# A nanobody against the helical face of a DUF982 protein

A methionine sits at the center of this site, its long, flexible side chain offered from a helix among other nonpolar residues, with asparagines and charged groups around the rim. The target is a DUF982 domain-containing protein from Mesorhizobium soli, possibly just one domain of it, and the binder is a nanobody. All structures here are models, and the effects on binding are computed estimates that no experiment has tested.

Target sequence: MTNKRFEQPIAIFVGLGFPRNVDNVWEAYEALVEWNGNRGPMHLMALNLCRNALTNDADIKAAYIAFRAFARSRGILVPDPISGSTMEAAEEWLAA

Starting nanobody: EVQLVESGGGLVQAGGSLRLSCVASGITLSNLIMAWYRQPPGNERDWVATIYGGVTIYADSVKGRFTVSRDNAKNTLYLQMNSLEPEDTATYYCWDNTNRIWGQGTLVTVSS

This is the structural model for those sequences.
């Protein structure tokens, strides 16, 4: 049985700002199910796309992008320190 | 019976543009999570983009070149494909994520 792992972990802030890696679709799905904040379109899209990927590896890429977009939209995405997107993520965080 | 019918595929030169359509019957698209997938010849089906409400997400390989839109009056989902590359050659499928329904697909061939 596959672990449904992401190609790269998605780091998010939890609680008092401690980072946590989300390494696979199951962890992303669990985070979305337990989410107590705003459950608008981004949450619903991410939830459903992660659900799809639980049963189909072809959907893991969509789940990854959706969860990362969700985390960014809620201000909990930890920027990738190596990538060129660090500045974009920091700007989104400050603007929220 | 619920059906998704794709159209607009064809042969196009690299750098060109195409717009694909997915017409739905038997359901109303406006409140559904809808997606585009593609299957390159000899390869696995690969996710392209997903739309729900006013939110759209794209695979990294197509971001900035492809745009998904929806016309609720025509019950039609669109995929505008710009700056096409030979690697975009595939059969493109419309996917109703909410009801788990695939369209029949439309072939896009991008020549160099």
């Amino acid at each position: 049985m596959t672990n449904k792992r992401f190609e790269q972990p998605i780091a998010i802030f939890v609680g008092l700002g401690f980072p946590r890696n989300v390494d696979n679709v199951w962890e992303a799905y669990e985070a979305l199910v337990e989410w107590n904040g705003n459950r608008g379109p981004m949450h619903l899209m991410a939830l459903n796309l992660c659900r799809n990927a639980l049963t189909n590896d072809a959907d893991i890429k969509a789940a990854y992008i959706a969860f990362r977009a969700f985390a960014r939209s809620r201000g909990i995405l930890v920027p990738d320190p190596i990538s060129g997107s660090t500045m974009e993520a920091a700007e989104e965080w400050l603007a929220a | 019976e619920v059906q998704l019918v794709e159209s607009g595929g064809g042969l196009v030169q690299a750098g060109g543009s195409l717009r694909l359509s997915c017409v739905a019957s038997g359901i109303t698209l406006s409140n559904l999570i809808m997606a585009w997938y593609r299957q390159p010849p000899g390869n696995e089906r690969d996710w392209v983009a997903t739309i729900y409400g006013g939110v759209t997400i794209y695979a990294d390989s197509v971001k900035g070149r492809f745009t998904v839109s929806r016309d609720n009056a025509k019950n039609t989902l669109y995929l505008q494909m710009n700056s096409l590359e030979p690697e975009d050659t595939a059969t493109y499928y419309c996917w109703d994520n909410t009801n788990r329904i695939w369209g029949q697909g439309t072939l896009v061939t991008v020549s160099s």

Numbering runs sequentially along each chain, without an antibody scheme. The central methionine is target Met45, and the nanobody's CDR2 lies over it and its neighbors. Framework Trp47 rests against target Lys61, Ala62 and Ile65, while CDR3 hydrogen-bonds to target Asn52. Each trial mutates the incumbent, the best nanobody so far, and is compared with it.

## Trial 1: threonine in place of Asn97

The Thr97 variant scores level with the incumbent and is not kept. In CDR3, Asn97 hydrogen-bonds to target Asn52, whereas threonine only grazes that residue and Leu49. This particular bond seems dispensable when another small polar side chain stands in.

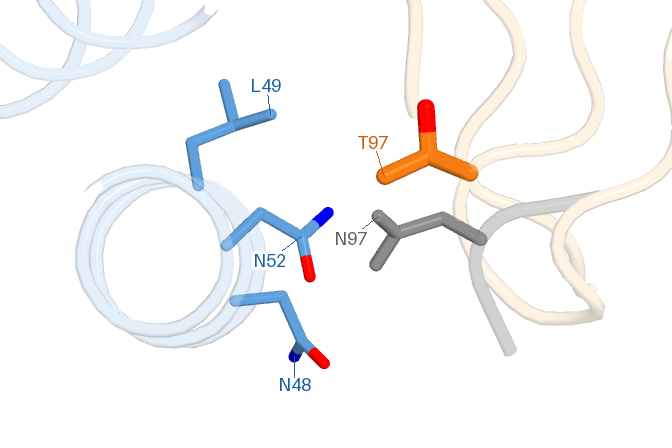
Threonine in place of Asn97 near target Asn48, Leu49 and Asn52, with the old side chain gray, the new one orange and target residues blue. Only one of the repeated predictions is pictured each time, with dashes for its possible hydrogen bonds; the description keeps to bonds found in a majority of the models.

## Trial 2: isoleucine in place of Val55

With Ile55, the nanobody is predicted to bind better, and this becomes the incumbent. The CDR2 side chain keeps valine's contacts with target Met42 and Met45 and adds Pro41, while binder Tyr52 now reaches Met45 too. The extra carbon probably covers more of this nonpolar patch.

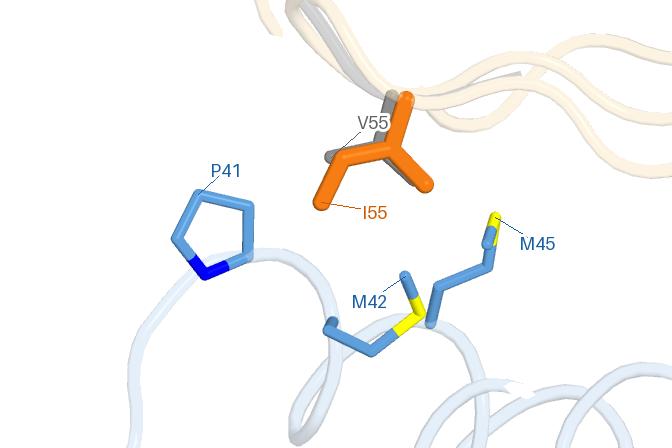
Isoleucine in place of Val55, beside target Pro41, Met42 and Met45.

## Trial 3: phenylalanine in place of Tyr52

Phe52 scores above the incumbent and is carried forward. Both rings lie against target Pro41, Leu44 and Met45. Dropping the hydroxyl is chemically reasonable on so nonpolar a surface, but the unchanged contacts do not explain the gain.

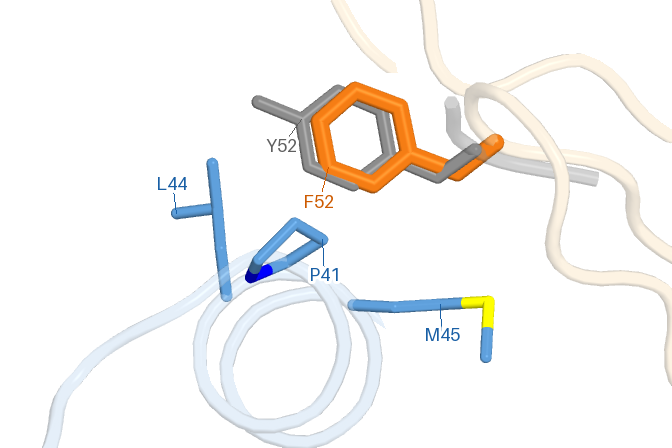
Phenylalanine in place of Tyr52, beside target Pro41, Leu44 and Met45.

## Trial 4: leucine in place of Ile57

Leu57 is predicted to bind better and is adopted. This CDR2 position stays against target Met45 and Ala66 but gives up Ile65. Since contact is lost, the advantage may lie in shape: leucine branches farther from the backbone and could settle more easily between the helices.

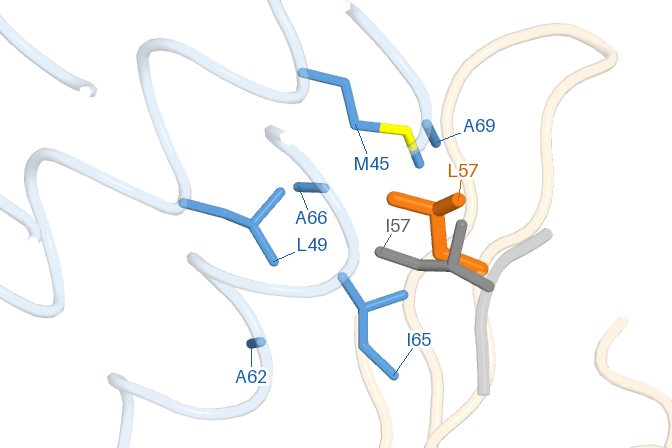
Leucine in place of Ile57, with target Met45, Ile65 and Ala66 among the surrounding residues.

## Trial 5: proline in place of Ile33

The Pro33 variant scores far below the incumbent. Ile33, in CDR1, rests on target Asn48; with proline, no reliable binding arrangement emerges. Proline removes a backbone NH and restricts the chain, so it may disturb the loop as well as the contact.

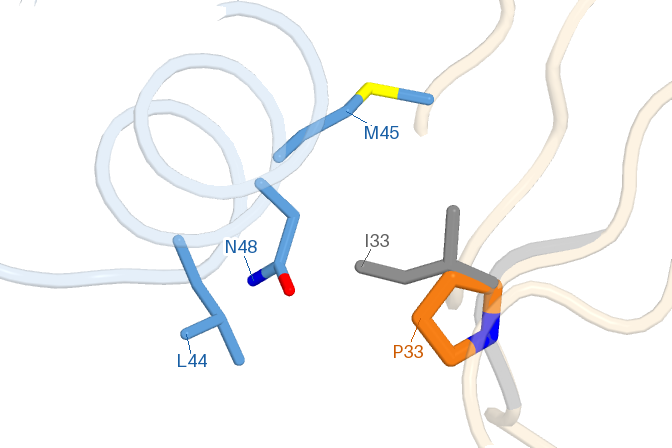
Proline in place of Ile33, with the variant laid onto the earlier design's pose near target Leu44, Met45 and Asn48.

## Trial 6: tyrosine in place of Ile55

Tyr55 leaves the prediction about the same, so isoleucine stays. The ring retains target Pro41 and Met42 but loses Met45, while binder Ile33 picks up target Leu44. There appears to be room for bulk here, without any reward for it.

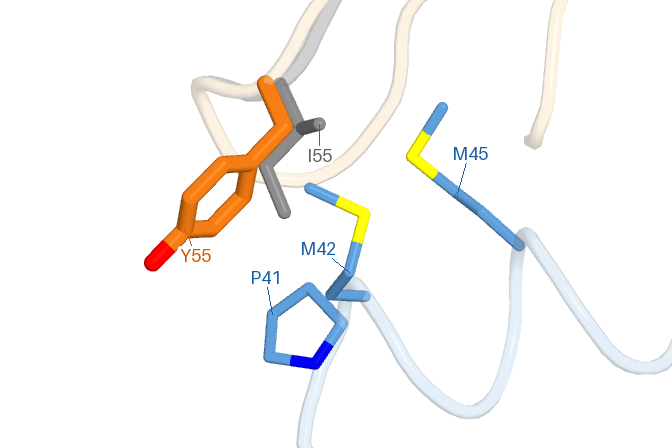
Tyrosine in place of Ile55, beside target Pro41, Met42 and Met45.

## Trial 7: phenylalanine in place of Leu57

With Phe57, the design is predicted to bind far worse and is discarded. Beyond leucine's partners, target Met45 and Ala66, the ring touches Met42, Leu49, Ile65 and Ala69. More contact need not mean a better fit: a rigid ring may crowd the space between the helices.

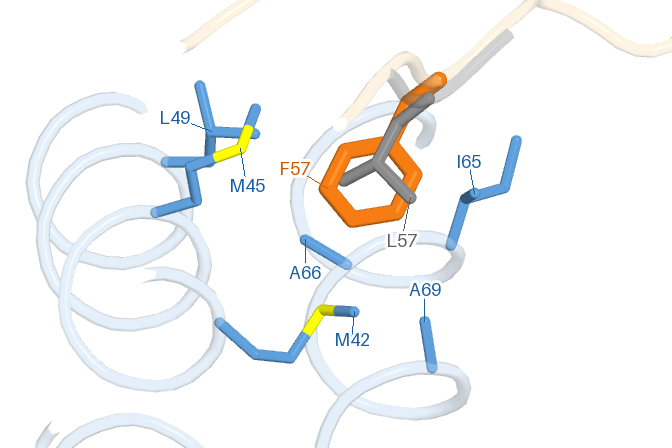
Phenylalanine in place of Leu57, among target Met42, Met45, Leu49, Ile65, Ala66 and Ala69.

## Trial 8: valine in place of Ala59, glutamine in place of Arg100

Together, Val59 and Gln100 score even with the incumbent, and neither is kept. In CDR2, alanine's light touch on target Ile65 gives way to valine packing against Lys61. In CDR3, arginine's hydrogen bond to target Asn52 fades to a glancing contact. The effects could be small, or could cancel.

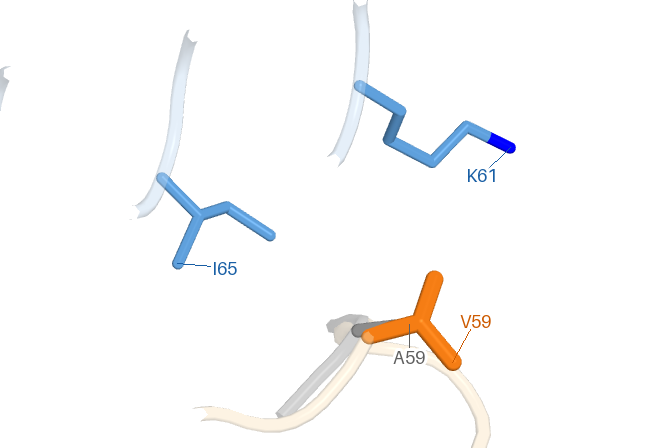
Valine in place of Ala59, near target Lys61 and Ile65.

## Trial 9: glycine in place of Ile33, serine in place of Thr50

The Gly33 and Ser50 pair scores far below the incumbent. Ile33 meets target Asn48, and Thr50 in CDR2 meets target Met45 and Leu49, but the variant has no dependable docked model. Both mutations remove packing surface, and glycine may also loosen CDR1; this trial cannot separate them.

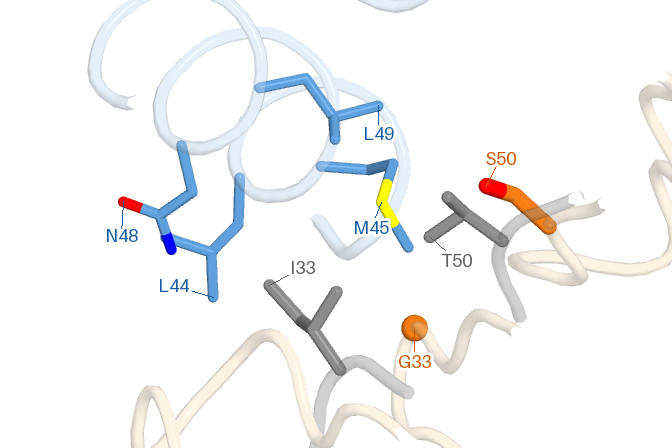
Glycine in place of Ile33 and serine in place of Thr50, near target Leu44, Met45, Asn48 and Leu49.

## Trial 10: arginine in place of Asn97

Arg97 is predicted to bind far worse, so asparagine remains. Where Asn97 bonds to target Asn52, arginine leaves the complex too uncertain to read. Its length, or its positive charge near target Arg51, could be responsible.

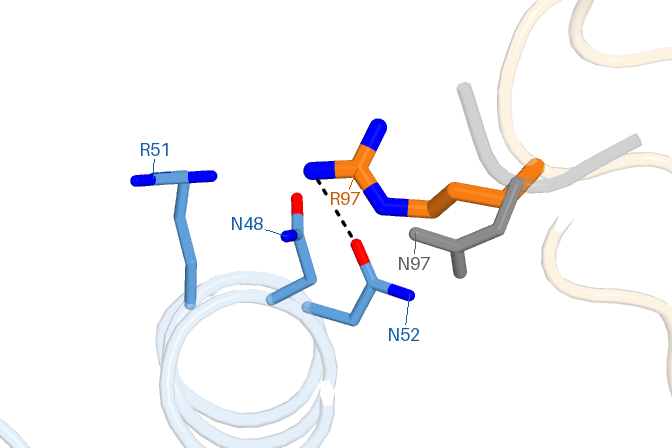
Arginine in place of Asn97, near target Asn48, Arg51 and Asn52.

## Trial 11: leucine in place of Ile55, tyrosine in place of Arg100

Combining Leu55 and Tyr100 gives a design that scores below the incumbent and is set aside. Leucine holds target Pro41 and Met42 but loses Met45. Tyrosine only skims target Arg51 and Asn52, without arginine's hydrogen bond. Similar losses were tolerated in trials 6 and 8, so neither is an obvious culprit.

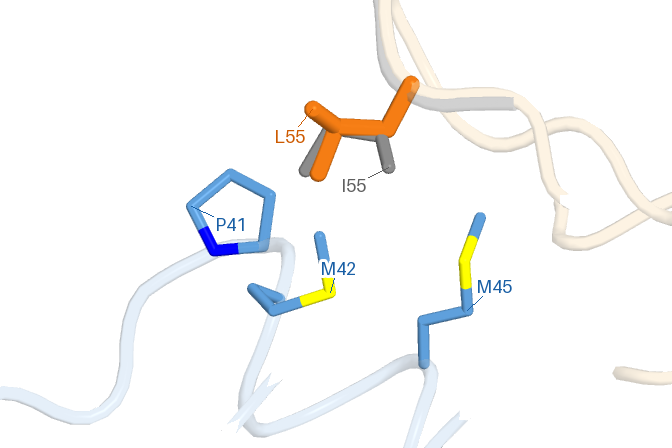
Leucine in place of Ile55, beside target Pro41, Met42 and Met45.

## Trial 12: alanine in place of Phe52, arginine in place of Tyr58

The nanobody with Ala52 and Arg58 is predicted to bind far worse and is dropped. Alanine keeps target Met45 but loses Pro41 and Leu44. Position 58, also in CDR2, only brushes target Ile65 either way. The missing ring is the more visible loss, though arginine may contribute.

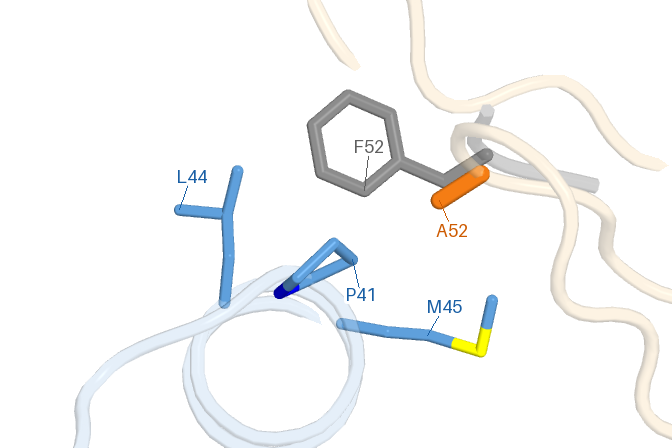
Alanine in place of Phe52, beside target Pro41, Leu44 and Met45.

## Trial 13: tyrosine in place of Phe52

Restoring Tyr52 makes no clear difference to the prediction, and phenylalanine stays. Either ring covers target Pro41, Leu44 and Met45. The preference seen in trial 3 may therefore be marginal, or depend on the residue at binder position 57, which has since changed.

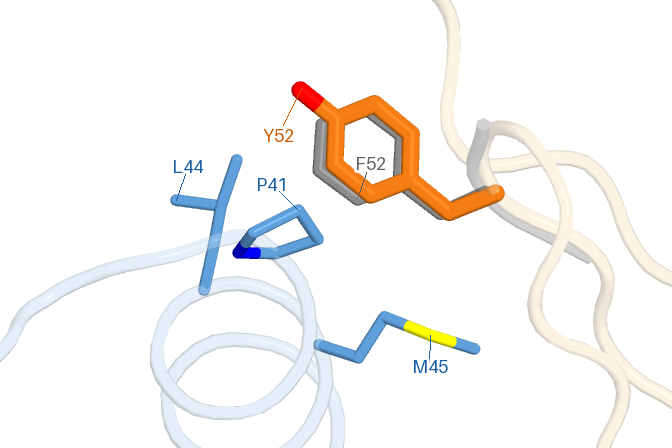
Tyrosine in place of Phe52, beside target Pro41, Leu44 and Met45.

## Trial 14: lysine in place of Tyr58

Lys58 scores on a par with the incumbent and is not adopted. Like tyrosine, it makes only a faint contact with target Ile65. This peripheral position tolerates a positive charge, which points tentatively to Ala52 as the problem in trial 12.

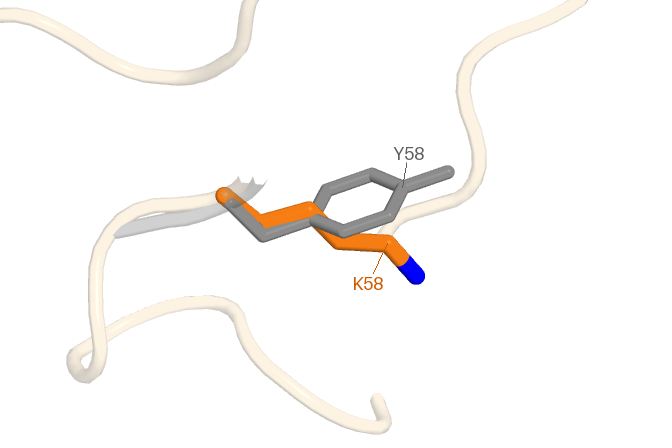
Lysine in place of Tyr58, with no target residue close enough to be drawn.

## Trial 15: asparagine in place of Leu32, glutamine in place of Gly53

With Asn32 and Gln53, the design is predicted to bind better, and both are carried forward. Position 32 in CDR1 has no persistent target contact before or after. Position 53 in CDR2 goes from none to grazing target Pro41, and binder Leu57 gains target Met42. The loops may sit more favorably, but neither mutation can be credited alone.

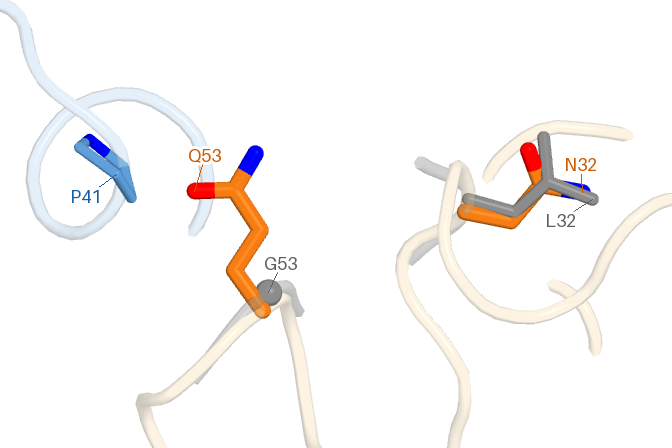
Asparagine in place of Leu32 and glutamine in place of Gly53, with target Pro41.

## Trial 16: serine in place of Thr50

On its own, Ser50 scores about level with the incumbent, which keeps threonine. Without the methyl group, contact with target Met45 and Leu49 becomes slight, and binder Leu57 loses target Met42. This tolerance implicates Gly33 in trial 9, although the background differs.

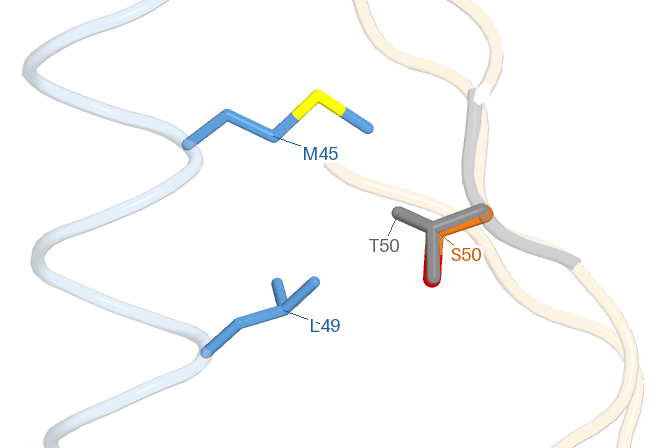
Serine in place of Thr50, beside target Met45 and Leu49.

## Trial 17: asparagine in place of Phe52

Asparagine here is predicted to bind about as well as phenylalanine and is not kept. It retains target Met45, loses Leu44, and trades packing on target Pro41 for a hydrogen bond to its backbone. Binder Leu57 loses target Met42, and binder Arg100 approaches the like-charged target Arg51. The new bond plausibly offsets these costs, so a ring is not essential.

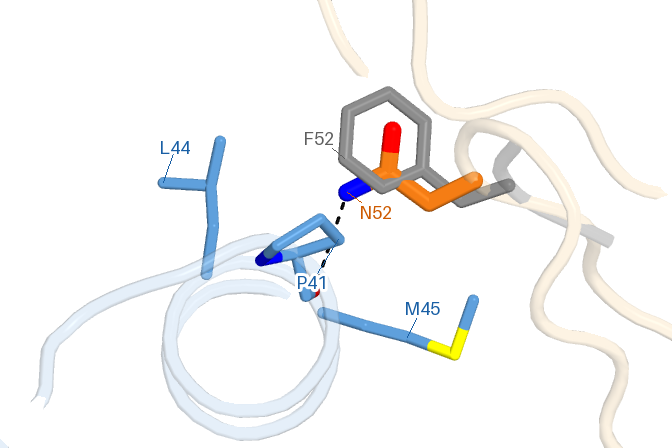
Asparagine in place of Phe52, beside target Pro41, Leu44 and Met45.

## Trial 18: isoleucine in place of Phe52

Ile52 scores far below the incumbent and is rejected. The nanobody docks differently, leaving this residue away from target Pro41, Leu44 and Met45 and just grazing Ile65. Hydrophobicity alone seems insufficient: isoleucine offers neither a flat ring nor a side-chain hydrogen bond.

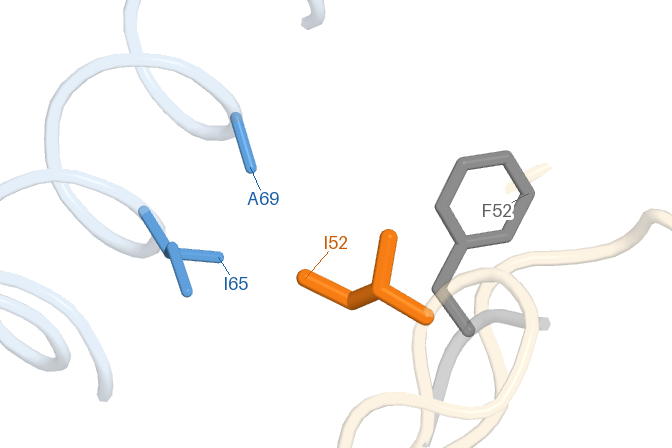
Isoleucine in place of Phe52, with the old binder laid onto the new pose near target Ile65 and Ala69.

## Trial 19: valine in place of Asn97

The Val97 variant is predicted to bind far worse, and asparagine is retained. The hydrogen bond to target Asn52 gives way to packing on Leu49, and binder Leu57 loses target Met42. Similarly shaped threonine was tolerated earlier without that bond, suggesting that polarity itself matters here.

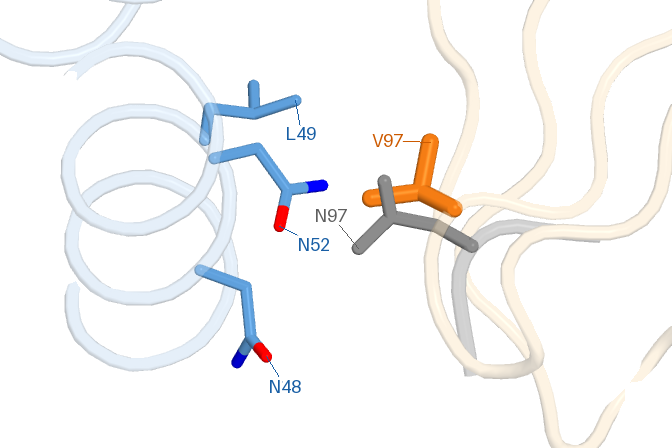
Valine in place of Asn97, near target Asn48, Leu49 and Asn52.

## The resulting nanobody

The best design comes from trial 15 and carries Asn32, Phe52, Gln53, Ile55 and Leu57. It scores far above the starting nanobody, with a confidently modeled interface.

Final sequence: EVQLVESGGGLVQAGGSLRLSCVASGITLSNNIMAWYRQPPGNERDWVATIFQGITLYADSVKGRFTVSRDNAKNTLYLQMNSLEPEDTATYYCWDNTNRIWGQGTLVTVSS

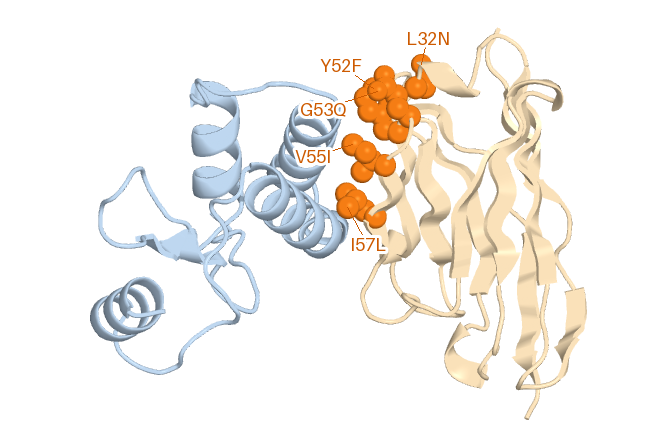
The whole final complex, with the target pale blue, the binder pale orange and the side chains that differ from the start as orange spheres.

## What this target wants from a binder

The predictions favor a well-fitted, largely nonpolar CDR2 around target Met45. At binder position 52, they favor an aromatic ring over target Pro41 and Leu44, with hydrogen-bonding asparagine as an alternative. Isoleucine suits position 55, against target Pro41 and both methionines. Leucine suits 57, spanning those methionines and target Ile65 and Ala66 in the final model, while threonine or serine serves at 50. Asn32 and Gln53 are favored as a pair.

Around this core, binder Ile33 rests on target Leu44 and Asn48. Binder Asn97 and Arg100 hydrogen-bond to target Asn52, and position 97 appears to need a small polar side chain. In the framework, Trp47 covers target Lys61, Ala62 and Ile65, while binder Tyr37 and Arg45 hold target Asp59 by a hydrogen bond and a salt bridge; none of these three was varied.

The predictions disfavor phenylalanine at binder position 57, isoleucine and probably alanine at 52, proline and probably glycine at 33, and arginine or valine at 97. Added bulk or hydrophobicity is expected to help only where its shape fits.